# Design review of a nanobody against FlgB

The target was flagellar basal body rod protein FlgB from Planctomycetota.

Target sequence: MGLSDTNVVLLSKLLDLTATKNKVIANNIANVNTPGYKKSDVSFEKELIKAVESKDIRKIQNLQESISVSNAKGTRKSGNNVDLDQELVSFYQMSDRHNIYLEILSQKFKGMIAAIQGK

Starting nanobody, numbered sequentially: QVQLQESGGGLVQPGGSLRLSCAASGSIYRIFFAGWYRQAPGKQREQVATIFIGGSTEYADSVKGRFTISRDNAKNTVYLQMNSLKPEDTAVYYCNAIVLIRRYKLEQSWGQGTQVTVSS

In silico complex, binder last:
Amino acid sequence: MGLSDTNVVLLSKLLDLTATKNKVIANNIANVNTPGYKKSDVSFEKELIKAVESKDIRKIQNLQESISVSNAKGTRKSGNNVDLDQELVSFYQMSDRHNIYLEILSQKFKGMIAAIQGK
Amino acid sequence: QVQLQESGGGLVQPGGSLRLSCAASGSIYRIFFAGWYRQAPGKQREQVATIFIGGSTEYADSVKGRFTISRDNAKNTVYLQMNSLKPEDTAVYYCNAIVLIRRYKLEQSWGQGTQVTVSS
């Protein structure tokens, strides 16, 4: 029951999704000066919420994020549409969420280990 | 945006009790996770208690049996009942919540903190 617990599965999935989003944001930042570069966006909340509401743990496990190239028009002559300040803020926000999900999951595992040991 | 406001802190003698409240405001559809954290001067923040989806709870070993986390979904409020308080419990207490707003977006938010001081 431990690793198939809905909270464990959901938190594990949230960790994966935020890590993926941070990798995509980092790639956008690395290409802030690349002529013609269009940033990528990651979305997952709508499908995640549907999976959670279905109460089917396998739908949470199998959730696939959507990665797409942004059509946002940039103001730069190079054709690059990356806004460095926005990408940095997003990176920090997702990193903070990732760390909180880790702390919550760690506390859940600690409690499960204690229950197994009879404590 | 979700805003969290803690209240209920104060000065109390060892052995006393306090009840902290964390009121969430905004277009909250569902609270996924909520928790209490604390930080004493010069120390790292530590988890105190968490309430999970489905209502299960977990506690730090140092507070287990003395503290109880609960929530009132109608008021979008999370509580921490703290009994048998010790000087070691002195800290600023923060709430954190991961909430679903407008059924389509997850937000994470911290409260500003409330001071708890346990001294004779």
């Amino acid at each position: 029951m431990g690793l198939s617990d809905t909270n464990v599965v959901l938190l594990s999935k949230l960790l994966d999704l935020t890590a993926t989003k941070n990798k995509v944001i980092a790639n956008n930042i690395a290409n802030v000066n690349t002529p013609g570069y269009k940033k990528s966006d990651v979305s997952f909340e709508k499908e995640l919420i549907k999976a959670v509401e279905s109460k089917d743990i396998r739908k949470i496990q199998n959730l696939q994020e959507s990665i797409s190239v942004s059509n946002a028009k940039g103001t730069r002559k190079s054709g690059n549409n990356v806004d460095l300040d926005q990408e940095l803020v997003s990176f920090y926000q997702m990193s903070d969420r990732h760390n909180i999900y880790l702390e919550i999951l760690s506390q859940k595992f600690k409690g499960m280990i204690a229950a197994i040991q009879g404590k | 945006q979700v805003q969290l406001q803690e209240s209920g802190g104060g000065l109390v003698q060892p052995g006393g009790s306090l009840r902290l409240s964390c009121a969430a405001s905004g277009s909250i559809y569902r609270i996924f996770f909520a928790g209490w954290y604390r930080q004493a001067p010069g120390k790292q923040r530590e988890q105190v208690a968490t309430i999970f989806i489905g209502g299960s709870t977990e506690y730090a070993d140092s507070v287990k049996g003395r503290f109880t986390i609960s929530r009132d979904n109608a008021k979008n409020t999370v509580y921490l009942q703290m009994n048998s308080l010790k000087p070691e419990d002195t800290a600023v207490y923060y709430c954190n919540a991961i909430v679903l707003i407008r059924r389509y977006k997850l937000e994470q938010s911290w409260g500003q903190g409330t001071q708890v001081t346990v001294s004779s």

All structures and binding outcomes here were predicted by computation, and none came from an assay.

## 1. p.Phe32Met, p.Phe52Asn, p.Glu58Tyr

In the starting binder, Phe32 touched target Leu10, Phe52 lay against target Asn7, Ile104 and Lys108, and Glu58 met target Gln107 and Gly111. Predicted binding after these substitutions was far worse, so the start remained the running best. No reliable pose emerged. Removing two aromatic rings may have cost hydrophobic packing.

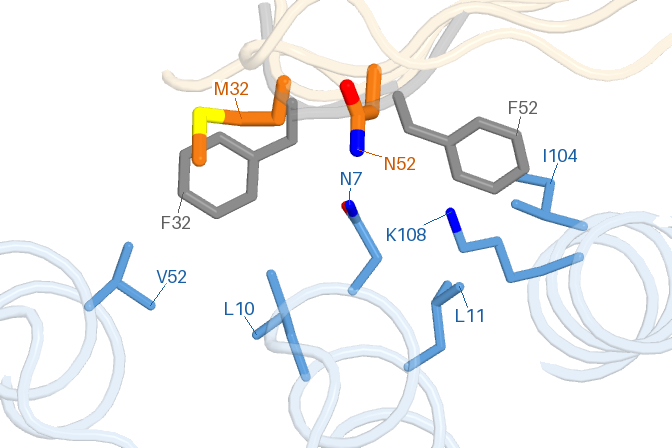
Binder p.Phe52Asn and p.Phe32Met overlaid on the earlier pose near target Asn7, Leu10 and Ile104, with old side chains gray, new ones orange and target residues blue. Only one of the repeated predictions is pictured each time, with dashes for its possible hydrogen bonds; the text follows the consensus of the predictions, so the two can differ.

## 2. p.Thr50Glu, p.Tyr104Ala

Binder Thr50 hydrogen-bonded to target Gln107, while Tyr104 grazed target Glu45, Lys46 and Ile49. This pair was predicted to underperform the running best by a wide margin. The binder could not be placed confidently. Either the added charge or the lost ring could have been responsible.

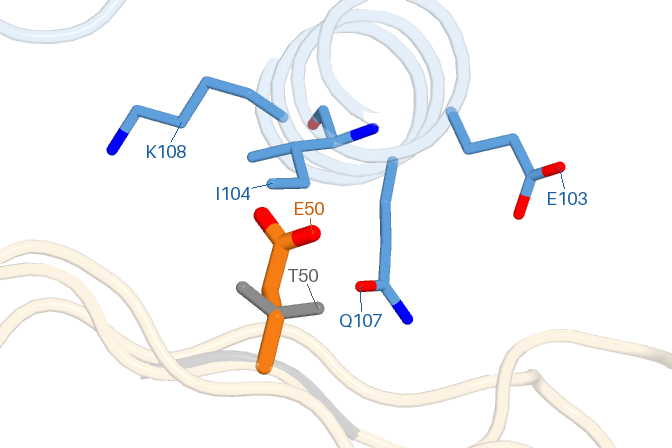
Binder p.Thr50Glu overlaid on the earlier pose near target Ile104 and Gln107.

## 3. p.Phe32Asn, p.Leu100Ile, p.Tyr104Asp

Binder Phe32 rested on target Leu10 and Leu100 on target Ile49, which binder Tyr104 also brushed. The substitutions were expected to weaken the complex greatly. No dependable pose resulted, possibly because small polar groups were poor replacements for rings beside hydrophobic surface.

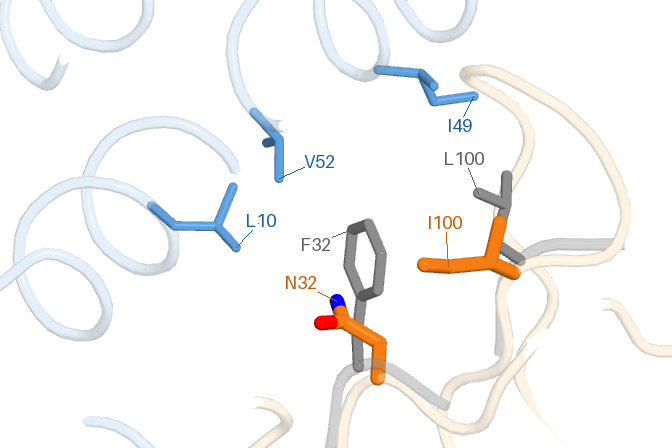
Binder p.Phe32Asn and p.Leu100Ile overlaid on the earlier pose near target Leu10, Ile49 and Val52.

## 4. p.Tyr29Val, p.Gly54Asp

Binder Tyr29 just reached target Glu53, and binder Gly54 had no consistent partner. After both substitutions, the modelled binder held the target more tightly and became the running best. Its Val29 made no lasting contact, but Asp54 hydrogen-bonded to target Asn7. That bond plausibly helped, although the binder's Ile53 backbone lost its own bond to the same residue.

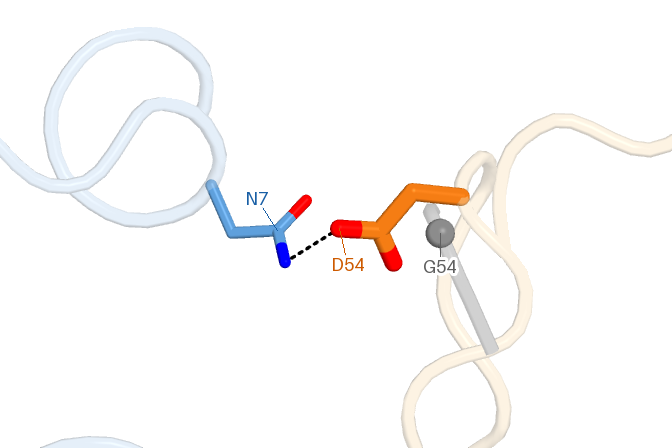
Binder p.Gly54Asp beside target Asn7.

## 5. p.Leu106Tyr

The backbone of binder Leu106 hydrogen-bonded to target Arg97. Computed binding with tyrosine was far worse than that of the running best. The ring settled against target Phe44, Glu45 and Leu48, but the backbone bond disappeared, as did packing elsewhere on target Ile49, Val52 and Tyr101. The extra bulk probably disturbed how CDR3 sat.

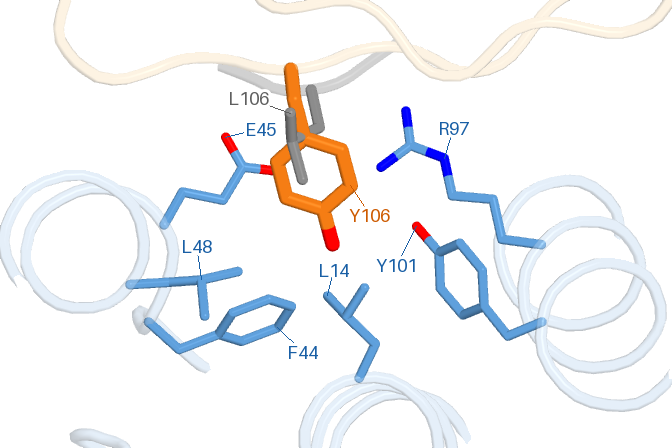
Binder p.Leu106Tyr among target Phe44, Glu45, Leu48 and Arg97.

## 6. p.Phe52Val, p.Ser56Asn, p.Leu106Phe

Binder Phe52 covered target Asn7, Ile104 and Lys108, while binder Ser56 and the Leu106 backbone hydrogen-bonded to target Asn7 and Arg97, respectively. In the predictions, this set fell far short of the running best. Its placement was uncertain. A ring at binder position 106 was again a suspect, though not isolated here.

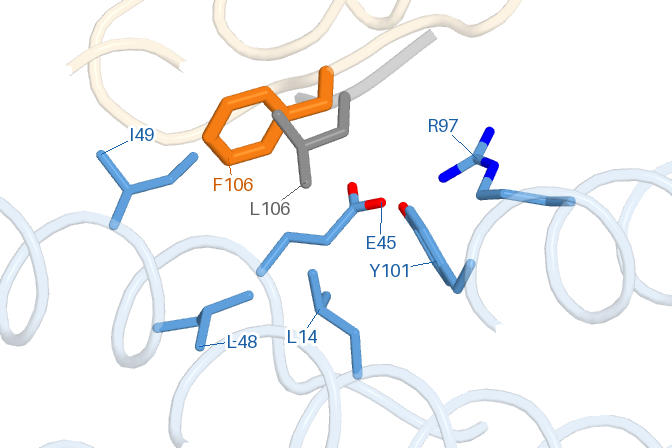
Binder p.Leu106Phe overlaid on the earlier pose near target Glu45, Leu48 and Arg97.

## 7. p.Thr50Asp, p.Tyr104His

Binder Thr50 touched target Ile104 and hydrogen-bonded to Gln107, and binder Tyr104 lay against target Lys46 and Ile49. The pair was expected to weaken the complex severely. No trustworthy pose emerged. As in design 2, the effect of the acid could not be separated from loss of the tyrosine.

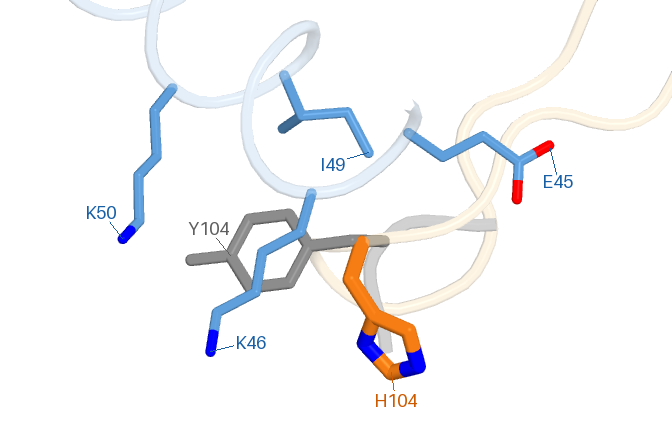
Binder p.Tyr104His near target Lys46 and Ile49.

## 8. p.Phe32Tyr

Binder Phe32, in CDR1, now rested on target Val52. With tyrosine, the binder was predicted to hold on more tightly, and it became the running best. The ring kept its packing and the hydroxyl hydrogen-bonded to target Glu53, which also gained a salt bridge from binder Arg30. Adding a polar bond without sacrificing the ring likely explained the gain.

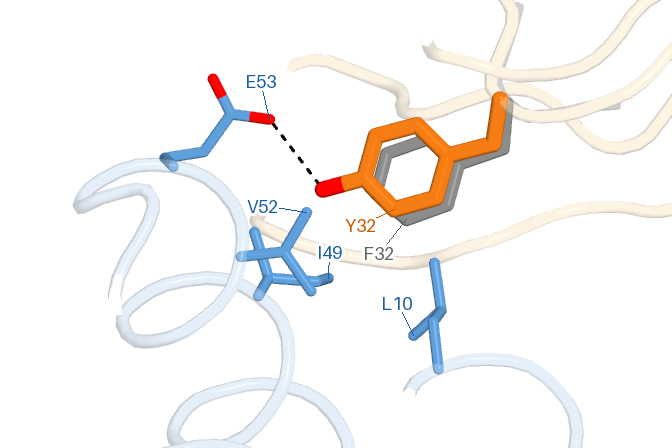
Binder p.Phe32Tyr beside target Val52 and Glu53.

## 9. p.Val29Tyr

Binder Val29 had no regular contact with the target. Predicted binding after this reversion was on par with the running best, and valine stayed. The tyrosine only skimmed target Glu53, suggesting that this position mattered little and that binder Asp54 had driven the gain in design 4.

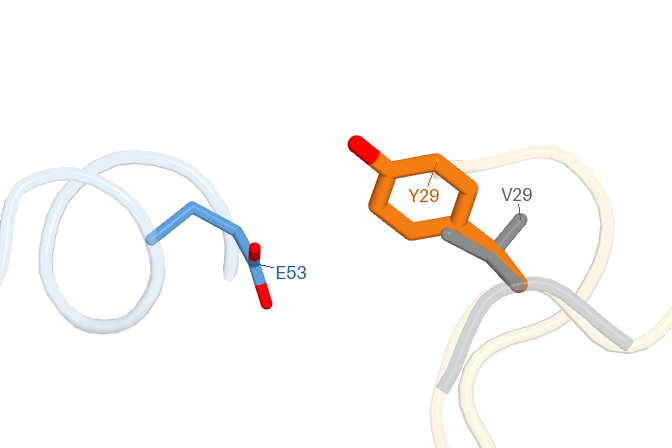
Binder p.Val29Tyr near target Glu53.

## 10. p.Phe52Leu, p.Leu100Tyr, p.Lys105Arg

Binder Phe52 contacted target Asn7, Leu11, Ile104 and Lys108. In CDR3, Leu100 met target Ile49 and Glu53, and Lys105 grazed target Glu45 and Ile49. The set was predicted to outperform the running best and was carried forward.

Binder Leu52 kept only target Asn7 and Lys108, while binder Tyr100 and Arg105 retained their predecessors' partners. Binder Ile53 gained packing and a backbone bond with target Asn7, and binder Tyr104 reached target Lys50. The loops may have seated better, but no single substitution could be credited.

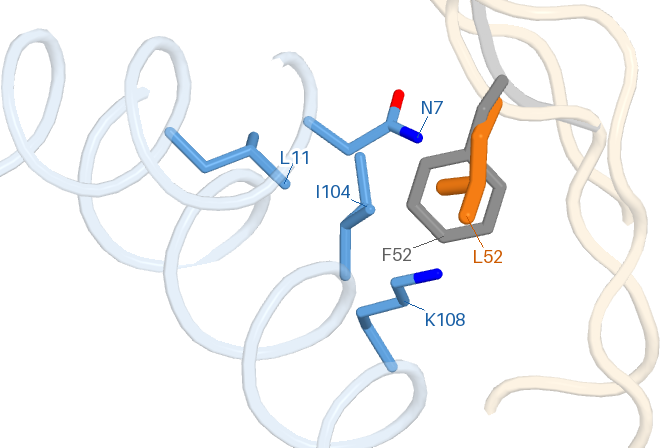
Binder p.Phe52Leu among target Asn7, Leu11, Ile104 and Lys108.

## 11. p.Tyr100Lys

Binder Tyr100 lay across target Ile49 and Glu53. Lysine was expected to weaken the complex. It formed a salt bridge with target Glu53, but binder Arg30 and Tyr32 lost their bonds to that residue. The new charge apparently competed for an acid that was already well served.

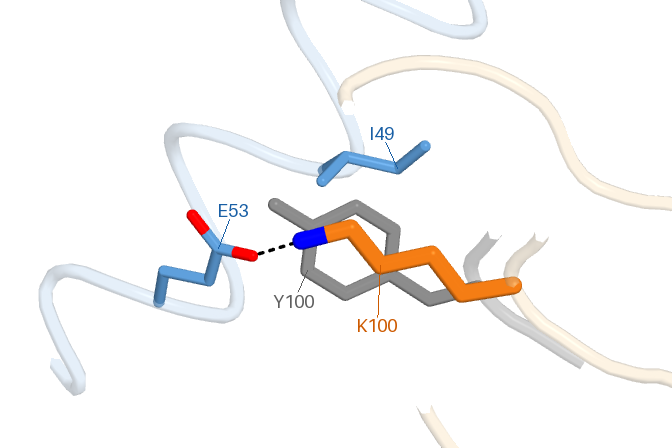
Binder p.Tyr100Lys beside target Ile49 and Glu53.

## 12. p.Arg30Tyr, p.Thr50Ser, p.Ile53Leu

Binder Arg30 paired with target Glu53, Thr50 touched target Ile104, and Ile53 engaged target Asn7. After these substitutions, the modelled binder held on more loosely than the running best. Its Ser50 hydrogen-bonded to target Gln107 and Leu53 reached target Val52, but Tyr30 found no stable partner and Tyr32 lost its bond to target Glu53. Losing that bond and the salt bridge may have outweighed the gains.

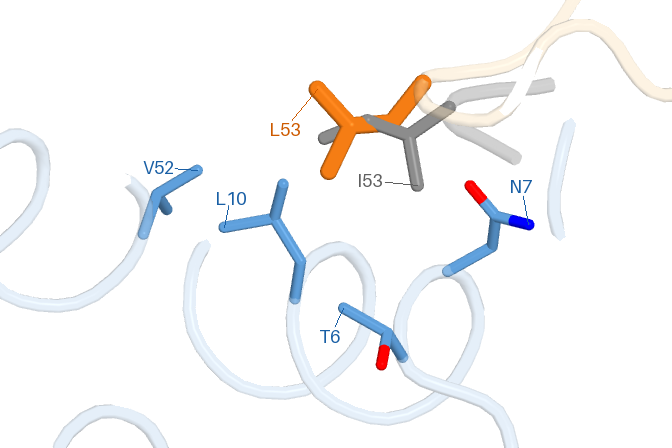
Binder p.Ile53Leu near target Asn7 and Val52.

## 13. p.Leu52Phe, p.Arg105Lys, p.Gln108Asn

Binder Leu52 touched target Asn7 and Lys108, and binder Arg105 brushed target Glu45 and Ile49. Binder Gln108 hydrogen-bonded to target Asp96 and leaned on Arg97. The set matched the running best in predicted binding and was not kept. Binder Phe52 regained target Ile104, Lys105 stayed peripheral, and the shorter Asn108 lost the hydrogen bond. Gains and losses may have cancelled.

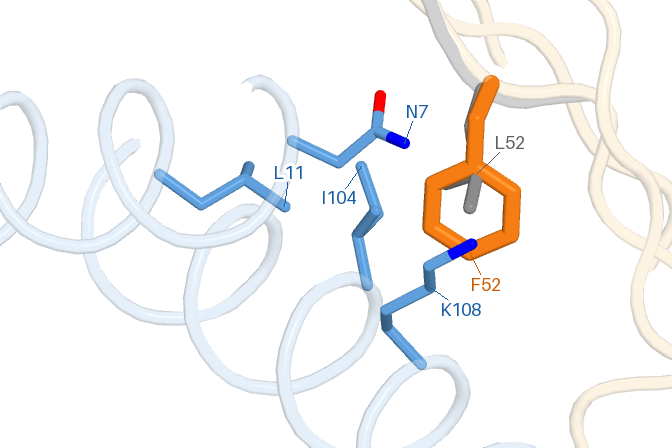
Binder p.Leu52Phe among target Asn7, Ile104 and Lys108.

## 14. p.Tyr32Ile, p.Glu58Asn

Binder Tyr32 engaged target Val52 and Glu53, and binder Glu58 rested on target Gln107 and Lys108. The pair was expected to weaken the complex sharply. Binder Asn58 kept the same partners, whereas Ile32 only grazed target Leu10, and the binder's Arg30 salt bridge vanished. This pointed to the lost tyrosine without proving it responsible.

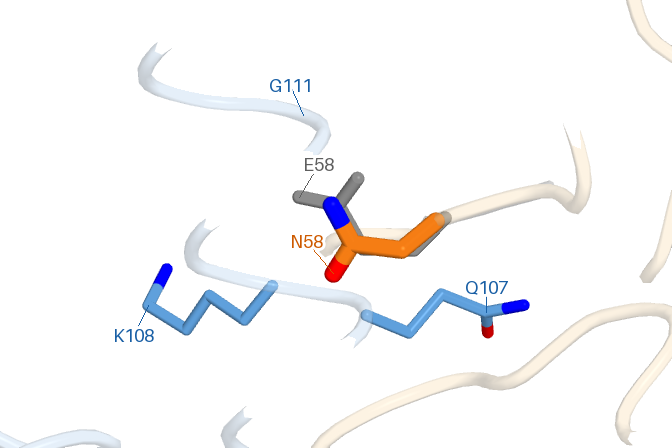
Binder p.Glu58Asn near target Gln107 and Lys108.

## 15. p.Glu58Gln

Binder Glu58 lay against target Gln107 and Lys108. With glutamine, the binder was predicted to hold on about as tightly as the running best, which was retained. The amide hydrogen-bonded to the target backbone at Ile104 and Lys108 without net benefit. The negative charge therefore seemed dispensable.

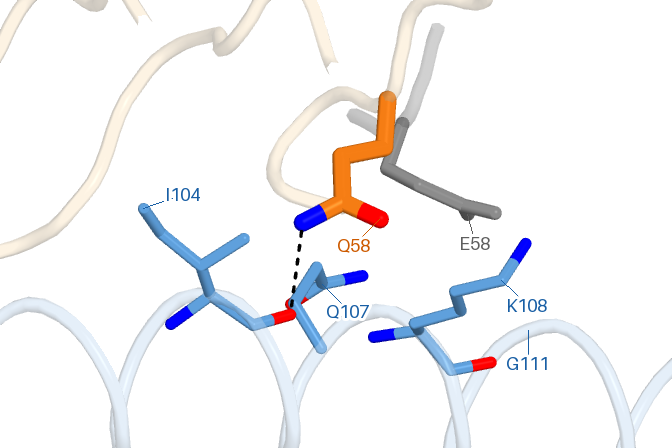
Binder p.Glu58Gln near target Ile104, Gln107 and Lys108.

## 16. p.Tyr104Val, p.Leu106Glu

Binder Tyr104 covered target Lys46, Ile49 and Lys50, while binder Leu106 made backbone bonds to target Glu45 and Arg97. Computed binding was far worse than that of the running best. The pose shifted, leaving binder Val104 with only glancing contacts. Binder Glu106 formed a salt bridge with target Arg97 but sat close to target Glu45, so repulsion and lost packing may both have contributed.

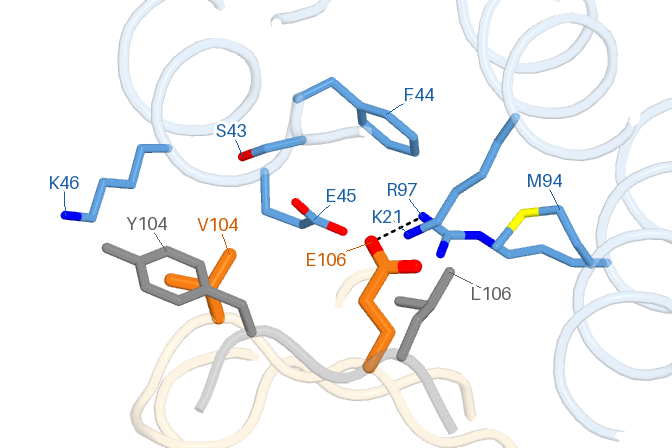
Binder p.Leu106Glu and p.Tyr104Val near target Glu45, Lys46 and Arg97, with the old binder overlaid on the new pose.

## 17. p.Leu52Glu

Binder Leu52 sat against target Asn7 and Lys108. Predicted binding with glutamate was far poorer than that of the running best. No reliable pose was found. Despite the nearby lysine, this site probably needed a hydrophobic group and penalized burial of a charge.

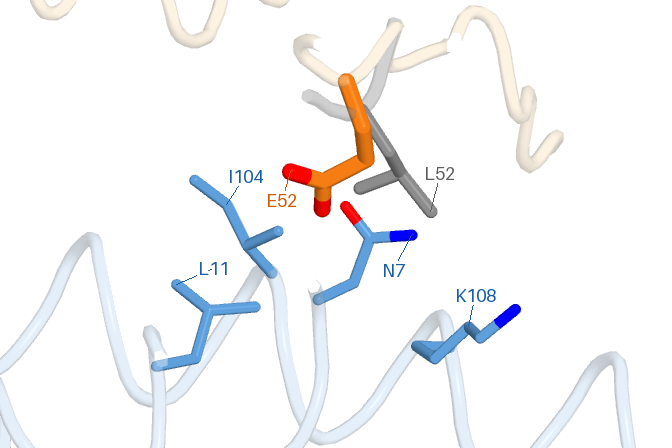
Binder p.Leu52Glu overlaid on the earlier pose near target Asn7, Leu11, Ile104 and Lys108.

## 18. p.Tyr32Ser, p.Ile53Leu, p.Asp54Asn

Binder Tyr32 contacted target Val52 and Glu53, while binder Ile53 and Asp54 hydrogen-bonded to target Asn7. The set was predicted to underperform the running best badly. The binder took a different pose, with its Ser32 brushing target Phe91 and Ser95, its Leu53 disengaged and its Asn54 bonded to target His98. Altering two anchoring regions together may have unsettled the original arrangement.

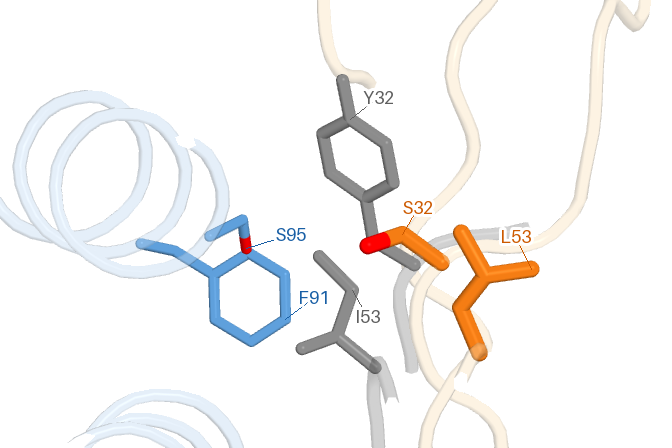
Binder p.Tyr32Ser and p.Ile53Leu with target Phe91 and Ser95, the old binder overlaid on the new pose.

## What the predictions favored

Design 10 was the best overall, with far better predicted binding than the start. It carried p.Tyr29Val, p.Phe32Tyr, p.Phe52Leu, p.Gly54Asp, p.Leu100Tyr and p.Lys105Arg.

Final sequence: QVQLQESGGGLVQPGGSLRLSCAASGSIVRIYFAGWYRQAPGKQREQVATILIDGSTEYADSVKGRFTISRDNAKNTVYLQMNSLKPEDTAVYYCNAIVYIRRYRLEQSWGQGTQVTVSS

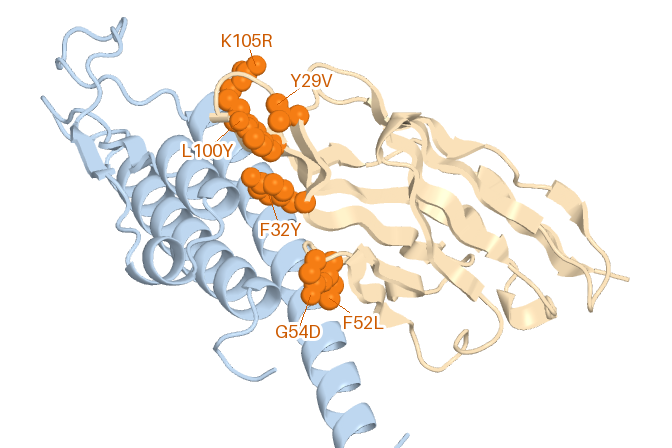
The final complex, with the target pale blue, the binder pale orange and side chains that differ from the start as orange spheres.

The predictions favored a hydrophobic core bordered by specific polar bonds. In the confidently modelled final interface, binder Phe33 covered target Leu10, Leu11 and Ile104, binder Tyr37 and Trp110 met target Ile100, and binder Arg45 paired with target Glu103. None of these was varied.

Among the varied binder positions, the predictions favored Arg30 and Tyr32 bonding to target Glu53, Asp54 bonding to target Asn7, leucine or phenylalanine at 52, and tyrosines at 100 and 104 over target Ile49. Binder Leu106 was best left alone, with its backbone bonded to the target. Binder position 29 tolerated valine or tyrosine, and 58 glutamate or glutamine.

The predictions disfavored glutamate at binder position 52, lysine at 100 and tyrosine at 106. Acids at 50, nonaromatic residues at 32 and replacements of Tyr104 also fared badly, though they were tried only alongside other substitutions.